A phenylalanine on a loop, directly after an arginine in the sequence, stands out at this site on 5-formyltetrahydrofolate cyclo-ligase from Oligoflexus. Here the enzyme is the target for a 70-residue minibinder.

Target sequence: MHKATLRKQLLQKRLAMPESEWCDKSQKLVQQLLTWMKGQTFDHYILYRSFRREPSLEQLAALLPVQATYYPRIQGQSMDFYSSSGAFVTNRFGLEEPEPHPAHQLLTFSPKTLLIIPALAYDHRCFRLGYGGGFFDRFLAHHKVTTLGVCFEAFLVNELPTEPHDHPVQSVSTDSRFLTAPP

Starting binder: MEFLRELDPRERRVFERRERRLQERRAALVAAGASREEIRAVDNAYGEMVMEFELLNAGLIDDEEFLNQD

Every structure and every effect below comes from comparing computed models, and none is measured. Each variant is built on and compared with the reference, the best design so far, beginning with the starting binder.

## Variant 1

Problem: What do R40P, Y46F, G47S and M51A, all in the binder's third helix, do together?

Solution: Predicted binding is far weaker, and the variant has no reliable placement. In the reference, binder Tyr46 hydrogen-bonds to target Gln77, and binder Met51 rests against target Phe93 and Leu95. Phenylalanine lacks the hydroxyl, alanine has little reach and proline can disrupt a helix, so several causes are plausible.

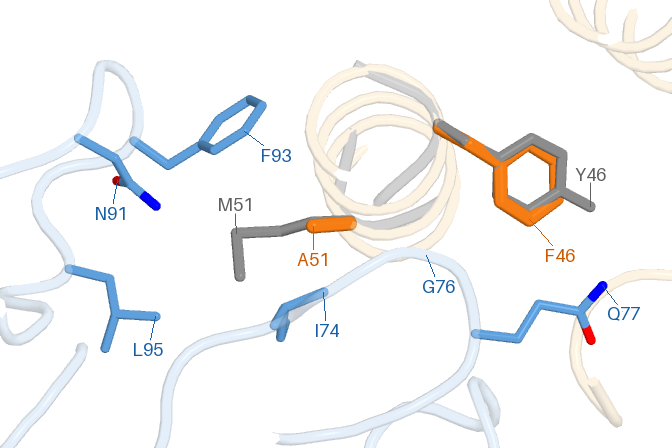
M51A and Y46F, overlaid on the reference pose near target Gln77, Phe93 and Leu95, with old side chains gray, new ones orange and target residues blue. Here and below, any dashes link polar atoms that lie close in one sampled model; some don't hold up in repeat predictions, and the text doesn't count them.

## Variant 2

Problem: How does the binder fare with E2S in the first helix and E54D in the third?

Solution: The pair is predicted to impair binding severely, leaving the pose uncertain. Binder Glu2 normally forms salt bridges with target Lys3 and Arg7, which serine cannot do. Binder Glu54 touches target Tyr131 and hydrogen-bonds to the Gly133 backbone, and the shorter aspartate may fall short of both.

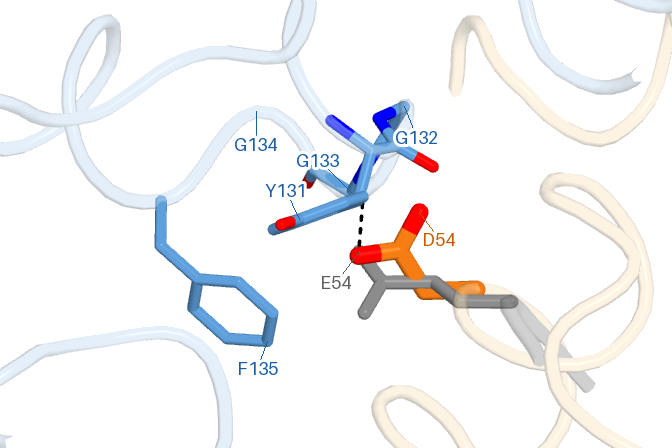
E54D beside target Tyr131, Gly132 and Gly133.

## Variant 3

Problem: What follows from E2Q and E48K?

Solution: This variant underperforms in silico and has no dependable pose. Glutamine keeps the size of binder Glu2 but loses the charge that pairs with target Lys3 and Arg7. Lysine turns binder Glu48's attraction to target Arg92 into likely repulsion. Either change could be responsible.

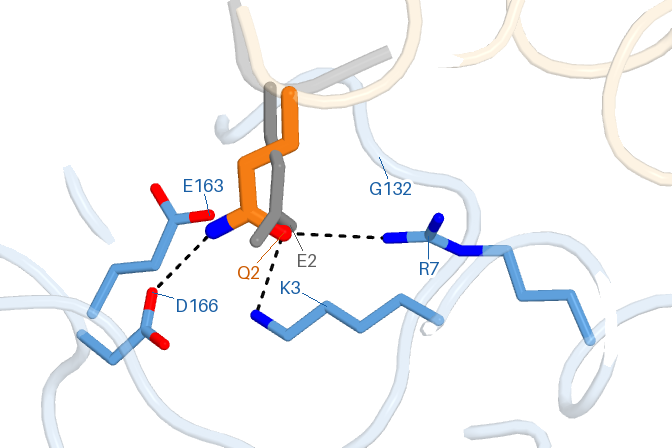
E2Q near target Lys3, Arg7 and Glu163.

## Variant 4

Problem: How do R40V, G47H, E52V and L55V affect the third helix's interface?

Solution: The calculation strongly disfavors them and settles on no clear complex. In the reference, binder Glu52 pairs with target Arg92, while binder Leu55 nestles against target Phe51 and Phe93. Valine offers neither the charge nor the reach, and histidine may crowd target Ile74 and Gly76, which binder Gly47 only grazes.

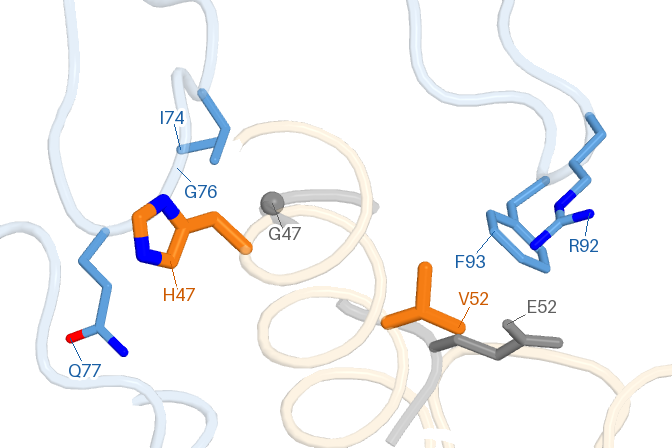
E52V and G47H among target Ile74, Gly76, Arg92 and Phe93.

## Variant 5

Problem: What is the effect of M1V, E2K, D43P and G47L?

Solution: They are predicted to diminish binding greatly, and the binder's position becomes unclear. Lysine at binder position 2 would bring positive charge toward target Lys3 and Arg7. Binder Asp43 shares a backbone hydrogen bond with target Gly76, which proline could disturb by distorting the helix. The other edits may add to the loss.

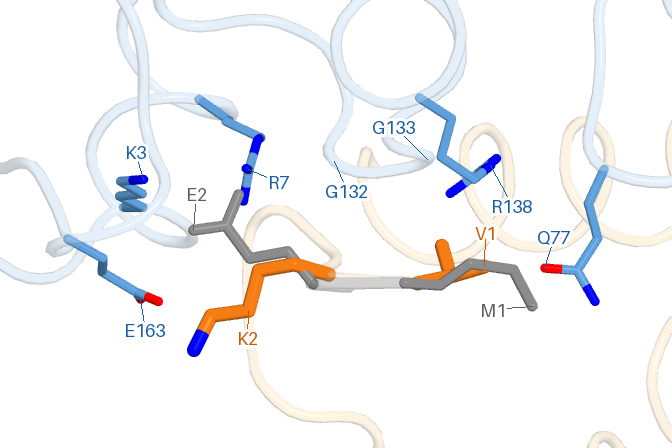
E2K and M1V, overlaid on the reference pose near target Lys3, Arg7 and Gly133.

## Variant 6

Problem: How do the hydrophobic replacements E2L and G47F fare?

Solution: Predicted binding is much weaker, with no trustworthy pose. Leucine cannot reproduce binder Glu2's salt bridges, and phenylalanine may not fit where binder Gly47 passes target Ile74 and Gly76. Added hydrophobic bulk generally helps only where there is room for it.

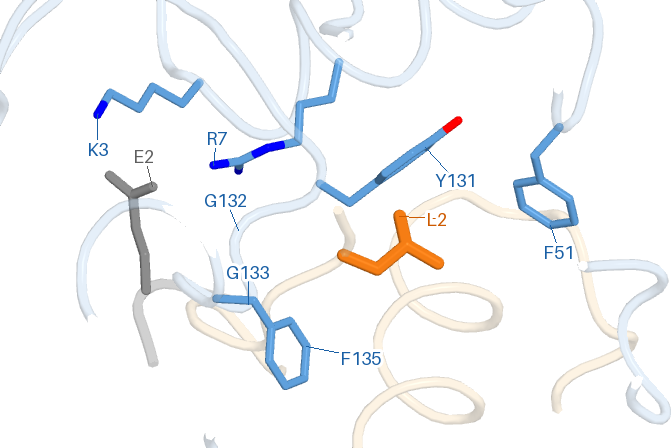
E2L, overlaid on the reference pose near target Lys3, Arg7 and Gly132.

## Variant 7

Problem: What happens with R40E and E54Q in the third helix?

Solution: The variant outperforms the reference in silico and replaces it. Binder Gln54 stays against target Tyr131 but loses the glutamate's contact and hydrogen bond with Gly133. Binder Glu40 brushes target Gln75, as the arginine does, and also Pro100.

Nearby, binder Arg36 now meets target Pro102, and binder Asn44 shifts its hydrogen bond from target Gln75 to Arg73. The helix may be seated better, though neither edit can be credited separately.

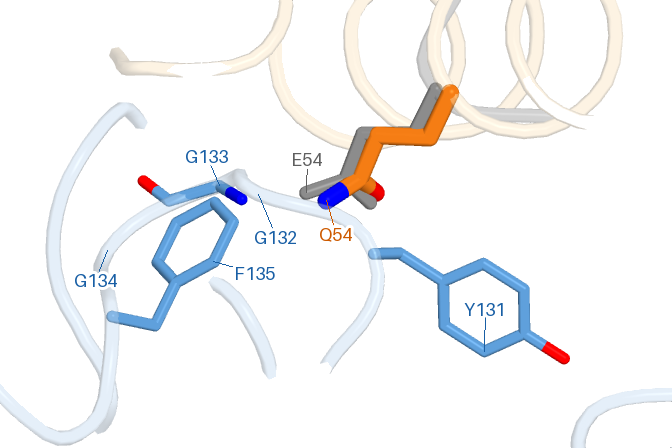
E54Q beside target Tyr131, Gly133 and Phe135.

## Variant 8

Problem: What do R5I and Q54K do to the new reference?

Solution: They are predicted to impair binding sharply, and no convincing pose emerges. Isoleucine gives up binder Arg5's salt bridge with target Glu163. Lysine puts a positive charge where binder Gln54 lies against target Tyr131, in the vicinity of target Arg138, which may be unwelcome.

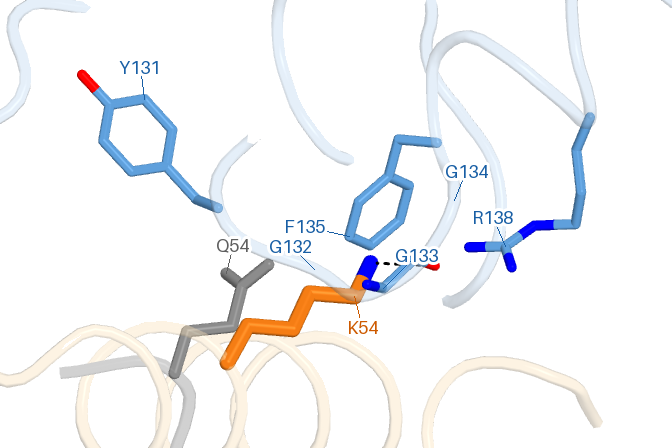
Q54K near target Tyr131, Phe135 and Arg138.

## Variant 9

Problem: How does the combination of E2H, E52W, Q54V and G59E perform?

Solution: It underperforms by a wide margin in silico, without a well-defined complex. Histidine and tryptophan replace the binder glutamates that pair with target Lys3, Arg7 and Arg92. Valine shortens the side chain facing target Tyr131, and binder Gly59, a loop residue skimming target Lys8, loses flexibility. Their effects cannot be separated.

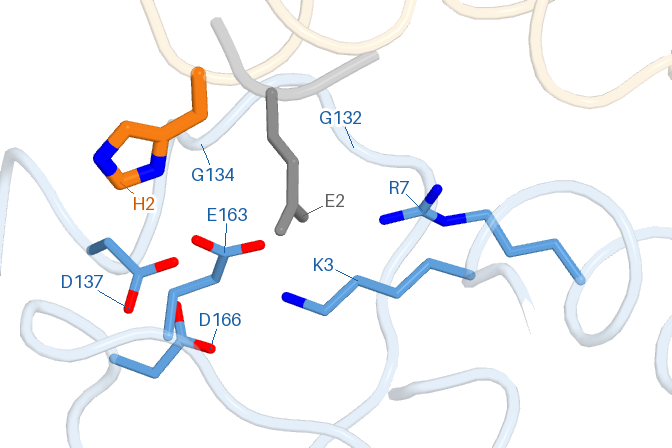
E2H near target Lys3, Arg7 and Gly132.

## Variant 10

Problem: What comes of R5L, E6R, L55I and L60F?

Solution: The calculation heavily disfavors this set and cannot place it reliably. Binder Glu6 pairs with target Arg7 in the reference, so arginine there probably repels. Binder Arg5 loses its charge too. The other edits reshape the binder leucines touching target Phe51, Phe93 and Leu11, where fit may matter as much as hydrophobicity.

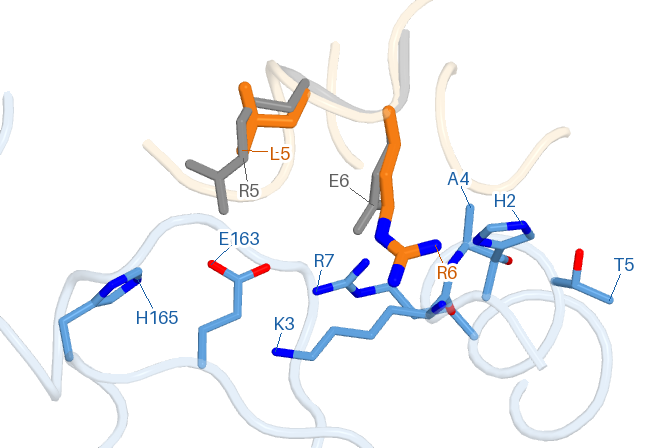
E6R and R5L, overlaid on the reference pose near target Ala4, Arg7 and Glu163.

## Variant 11

Problem: What is the result of E6W with Y46F?

Solution: Predicted binding becomes far weaker, and the pose is unresolved. Both edits remove a polar group with a partner: binder Glu6's carboxylate pairs with target Arg7, and binder Tyr46's hydroxyl is the likely link to target Gln77. Aromatic surface apparently does not compensate.

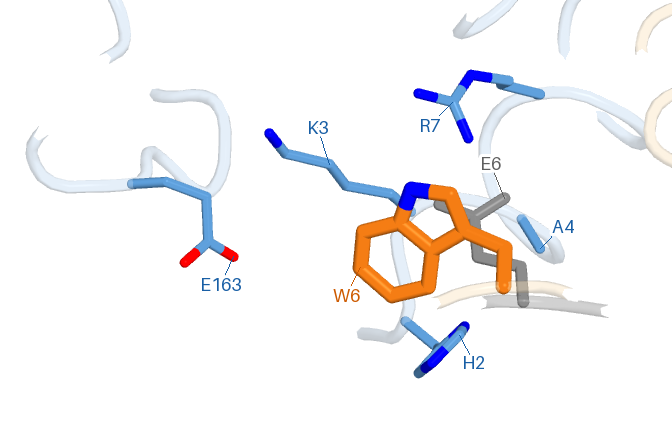
E6W near target Lys3, Ala4 and Arg7.

## Variant 12

Problem: What does D8S, in a binder loop, do alone?

Solution: It is predicted to diminish binding. Neither aspartate nor serine keeps steady contact with the target, so contacts do not explain the result. An effect on the binder's local shape or overall charge is possible.

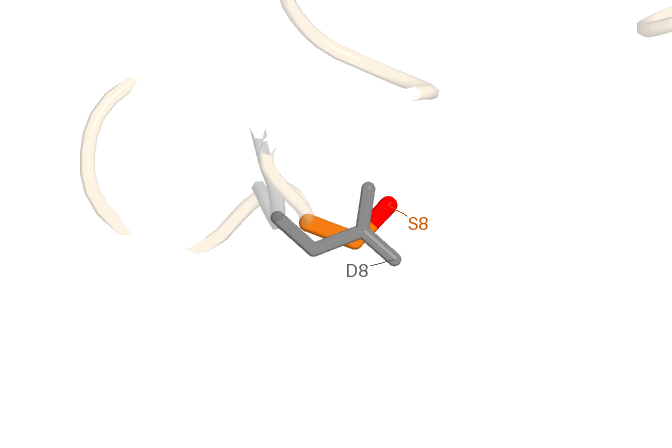
D8S, with no target residue close enough to be drawn.

## Variant 13

Problem: How do E48D and E52M fare in the third helix?

Solution: This variant greatly underperforms in silico, with no secure placement. Binder Glu48 and Glu52 both form salt bridges with target Arg92 in the reference. Aspartate keeps the charge but shortens the reach, while methionine could still touch target Phe93 but is neutral. Together they probably loosen the hold on that arginine.

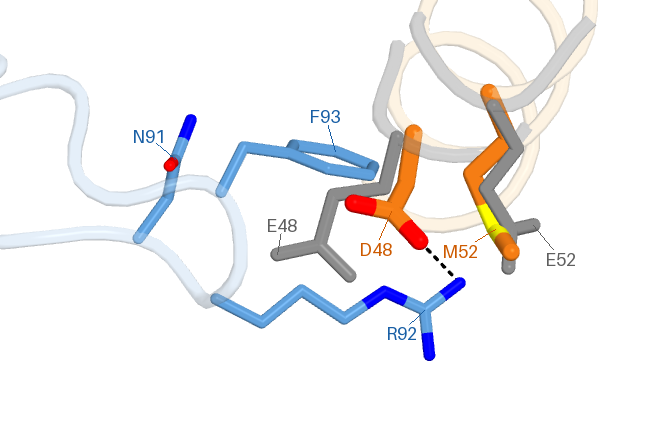
E48D and E52M beside target Asn91, Arg92 and Phe93.

## Variant 14

Problem: What does N44S, also in the third helix, do alone?

Solution: It is predicted to boost binding, and the variant becomes the reference. Binder Asn44 hydrogen-bonds to target Arg73, whereas Ser44 bonds to both Arg73 and Gln75. A compact hydroxyl can donate and accept hydrogen bonds, which seems to suit this strand of the target.

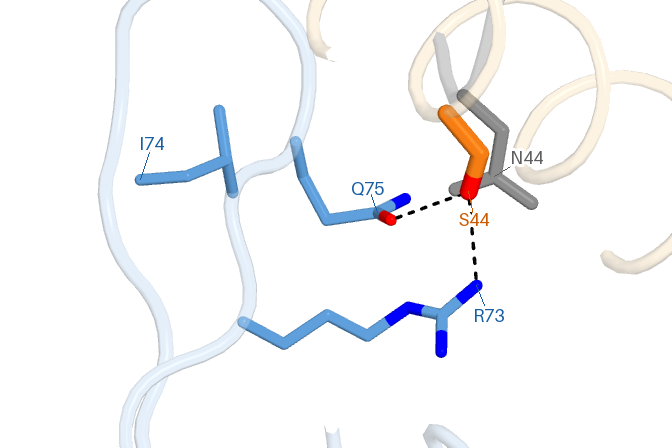
N44S beside target Arg73, Ile74 and Gln75.

## Variant 15

Problem: What is the effect of Q69R in the binder's fourth helix?

Solution: Predicted binding is essentially unchanged, so the reference stays. Binder Gln69 has no lasting target contact, while arginine brings a like charge near target Arg92. Any repulsion appears small, perhaps because the chain's end can move.

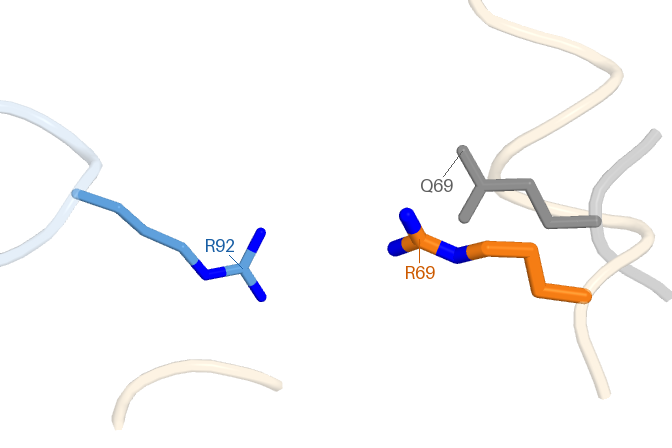
Q69R near target Arg92.

## Variant 16

Problem: What happens when R5E, E40A, F66A and Q69R are combined?

Solution: The calculation favors the variant, and all four edits pass into the reference. Binder Glu40 has been resting on target Pro100, but Ala40 instead makes a backbone hydrogen bond to target Gln75, and binder Asp43 gains packing against target Gly76. A smaller side chain may let the helix approach more closely, although no variant isolates this edit.

Binder position 5 loses its salt bridge with target Glu163, so that pair looks dispensable and is a doubtful explanation for variants 8 and 10. Binder position 66 has no steady contact before or after, and binder Arg69 again lies near target Arg92.

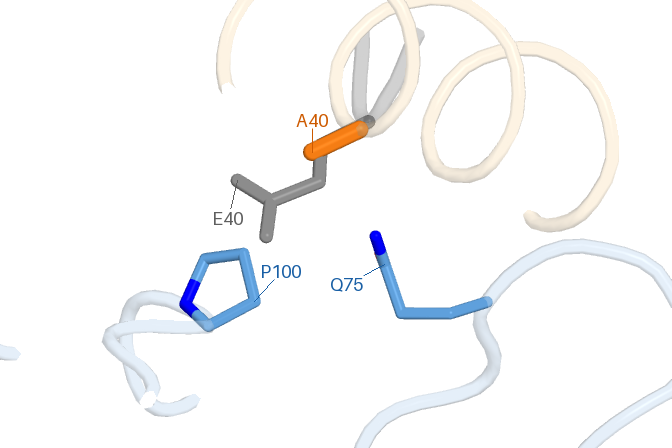
E40A beside target Gln75 and Pro100.

## Variant 17

Problem: How does the binder respond to F3Y, E52R, L55K and L60F?

Solution: Predicted binding is much weaker, and the pose is in doubt. Arginine at binder position 52 would face its former partner, target Arg92, with like charge, and binder Lys55 would put a charge against target Phe51 and Phe93. The remaining edits enlarge side chains that meet target Gly132 and Gly133 (binder Phe3) or Leu11 and Arg52 (binder Leu60), possibly crowding them.

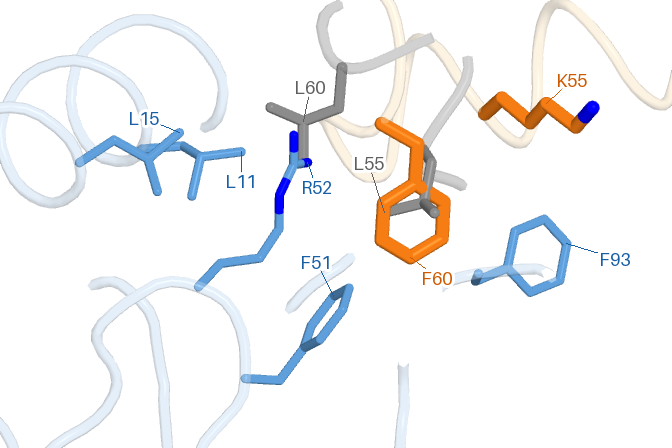
L55K and L60F among target Leu11, Phe51, Arg52 and Phe93.

## The resulting design

Variant 16 is the best overall, with far stronger predicted binding than the start and a confidently modelled interface. It carries R5E, R40A (by way of glutamate), N44S, E54Q, F66A and Q69R.

Final binder: MEFLEELDPRERRVFERRERRLQERRAALVAAGASREEIAAVDSAYGEMVMEFQLLNAGLIDDEEALNRD

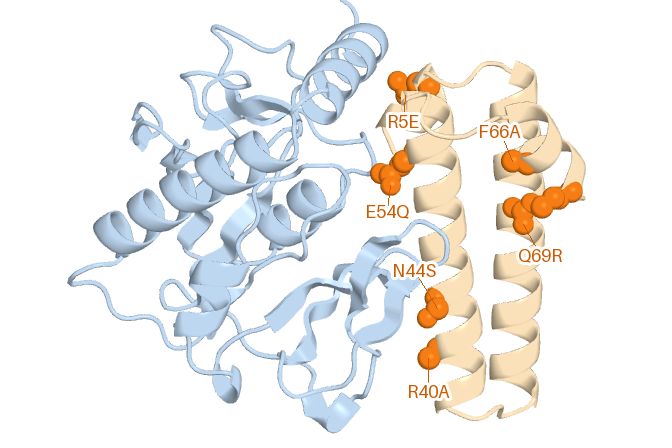
The final complex, with the target pale blue, the binder pale orange and side chains that differ from the start as orange spheres.

## What this target wants

The predictions favor acidic side chains facing the target's basic ones: binder Glu2 and Glu6 at target Lys3 and Arg7, and binder Glu48 and Glu52 at target Arg92. They also favor keeping binder Met51 and Leu55 on the hydrophobic patch of target Phe51, Phe93 and Leu95, with binder Leu60 on target Leu11. Binder Phe3 lies along target Gly132 and Gly133, and neutral binder Gln54 lies against target Tyr131.

Along target Arg73 to Gln77, the favored arrangement is small binder residues, Ala40, Ser44 and Gly47, with backbone bonding from Asp43 and a hydrogen bond from Tyr46. Ser44 has the most direct support, since most other preferences are inferred from grouped edits.

The calculations argue against removing or reversing those acidic charges, putting proline in the third helix, adding bulk at binder position 47, or placing charge on the hydrophobic patch. They also favor keeping binder Asp8, even though it has no steady contact with the target.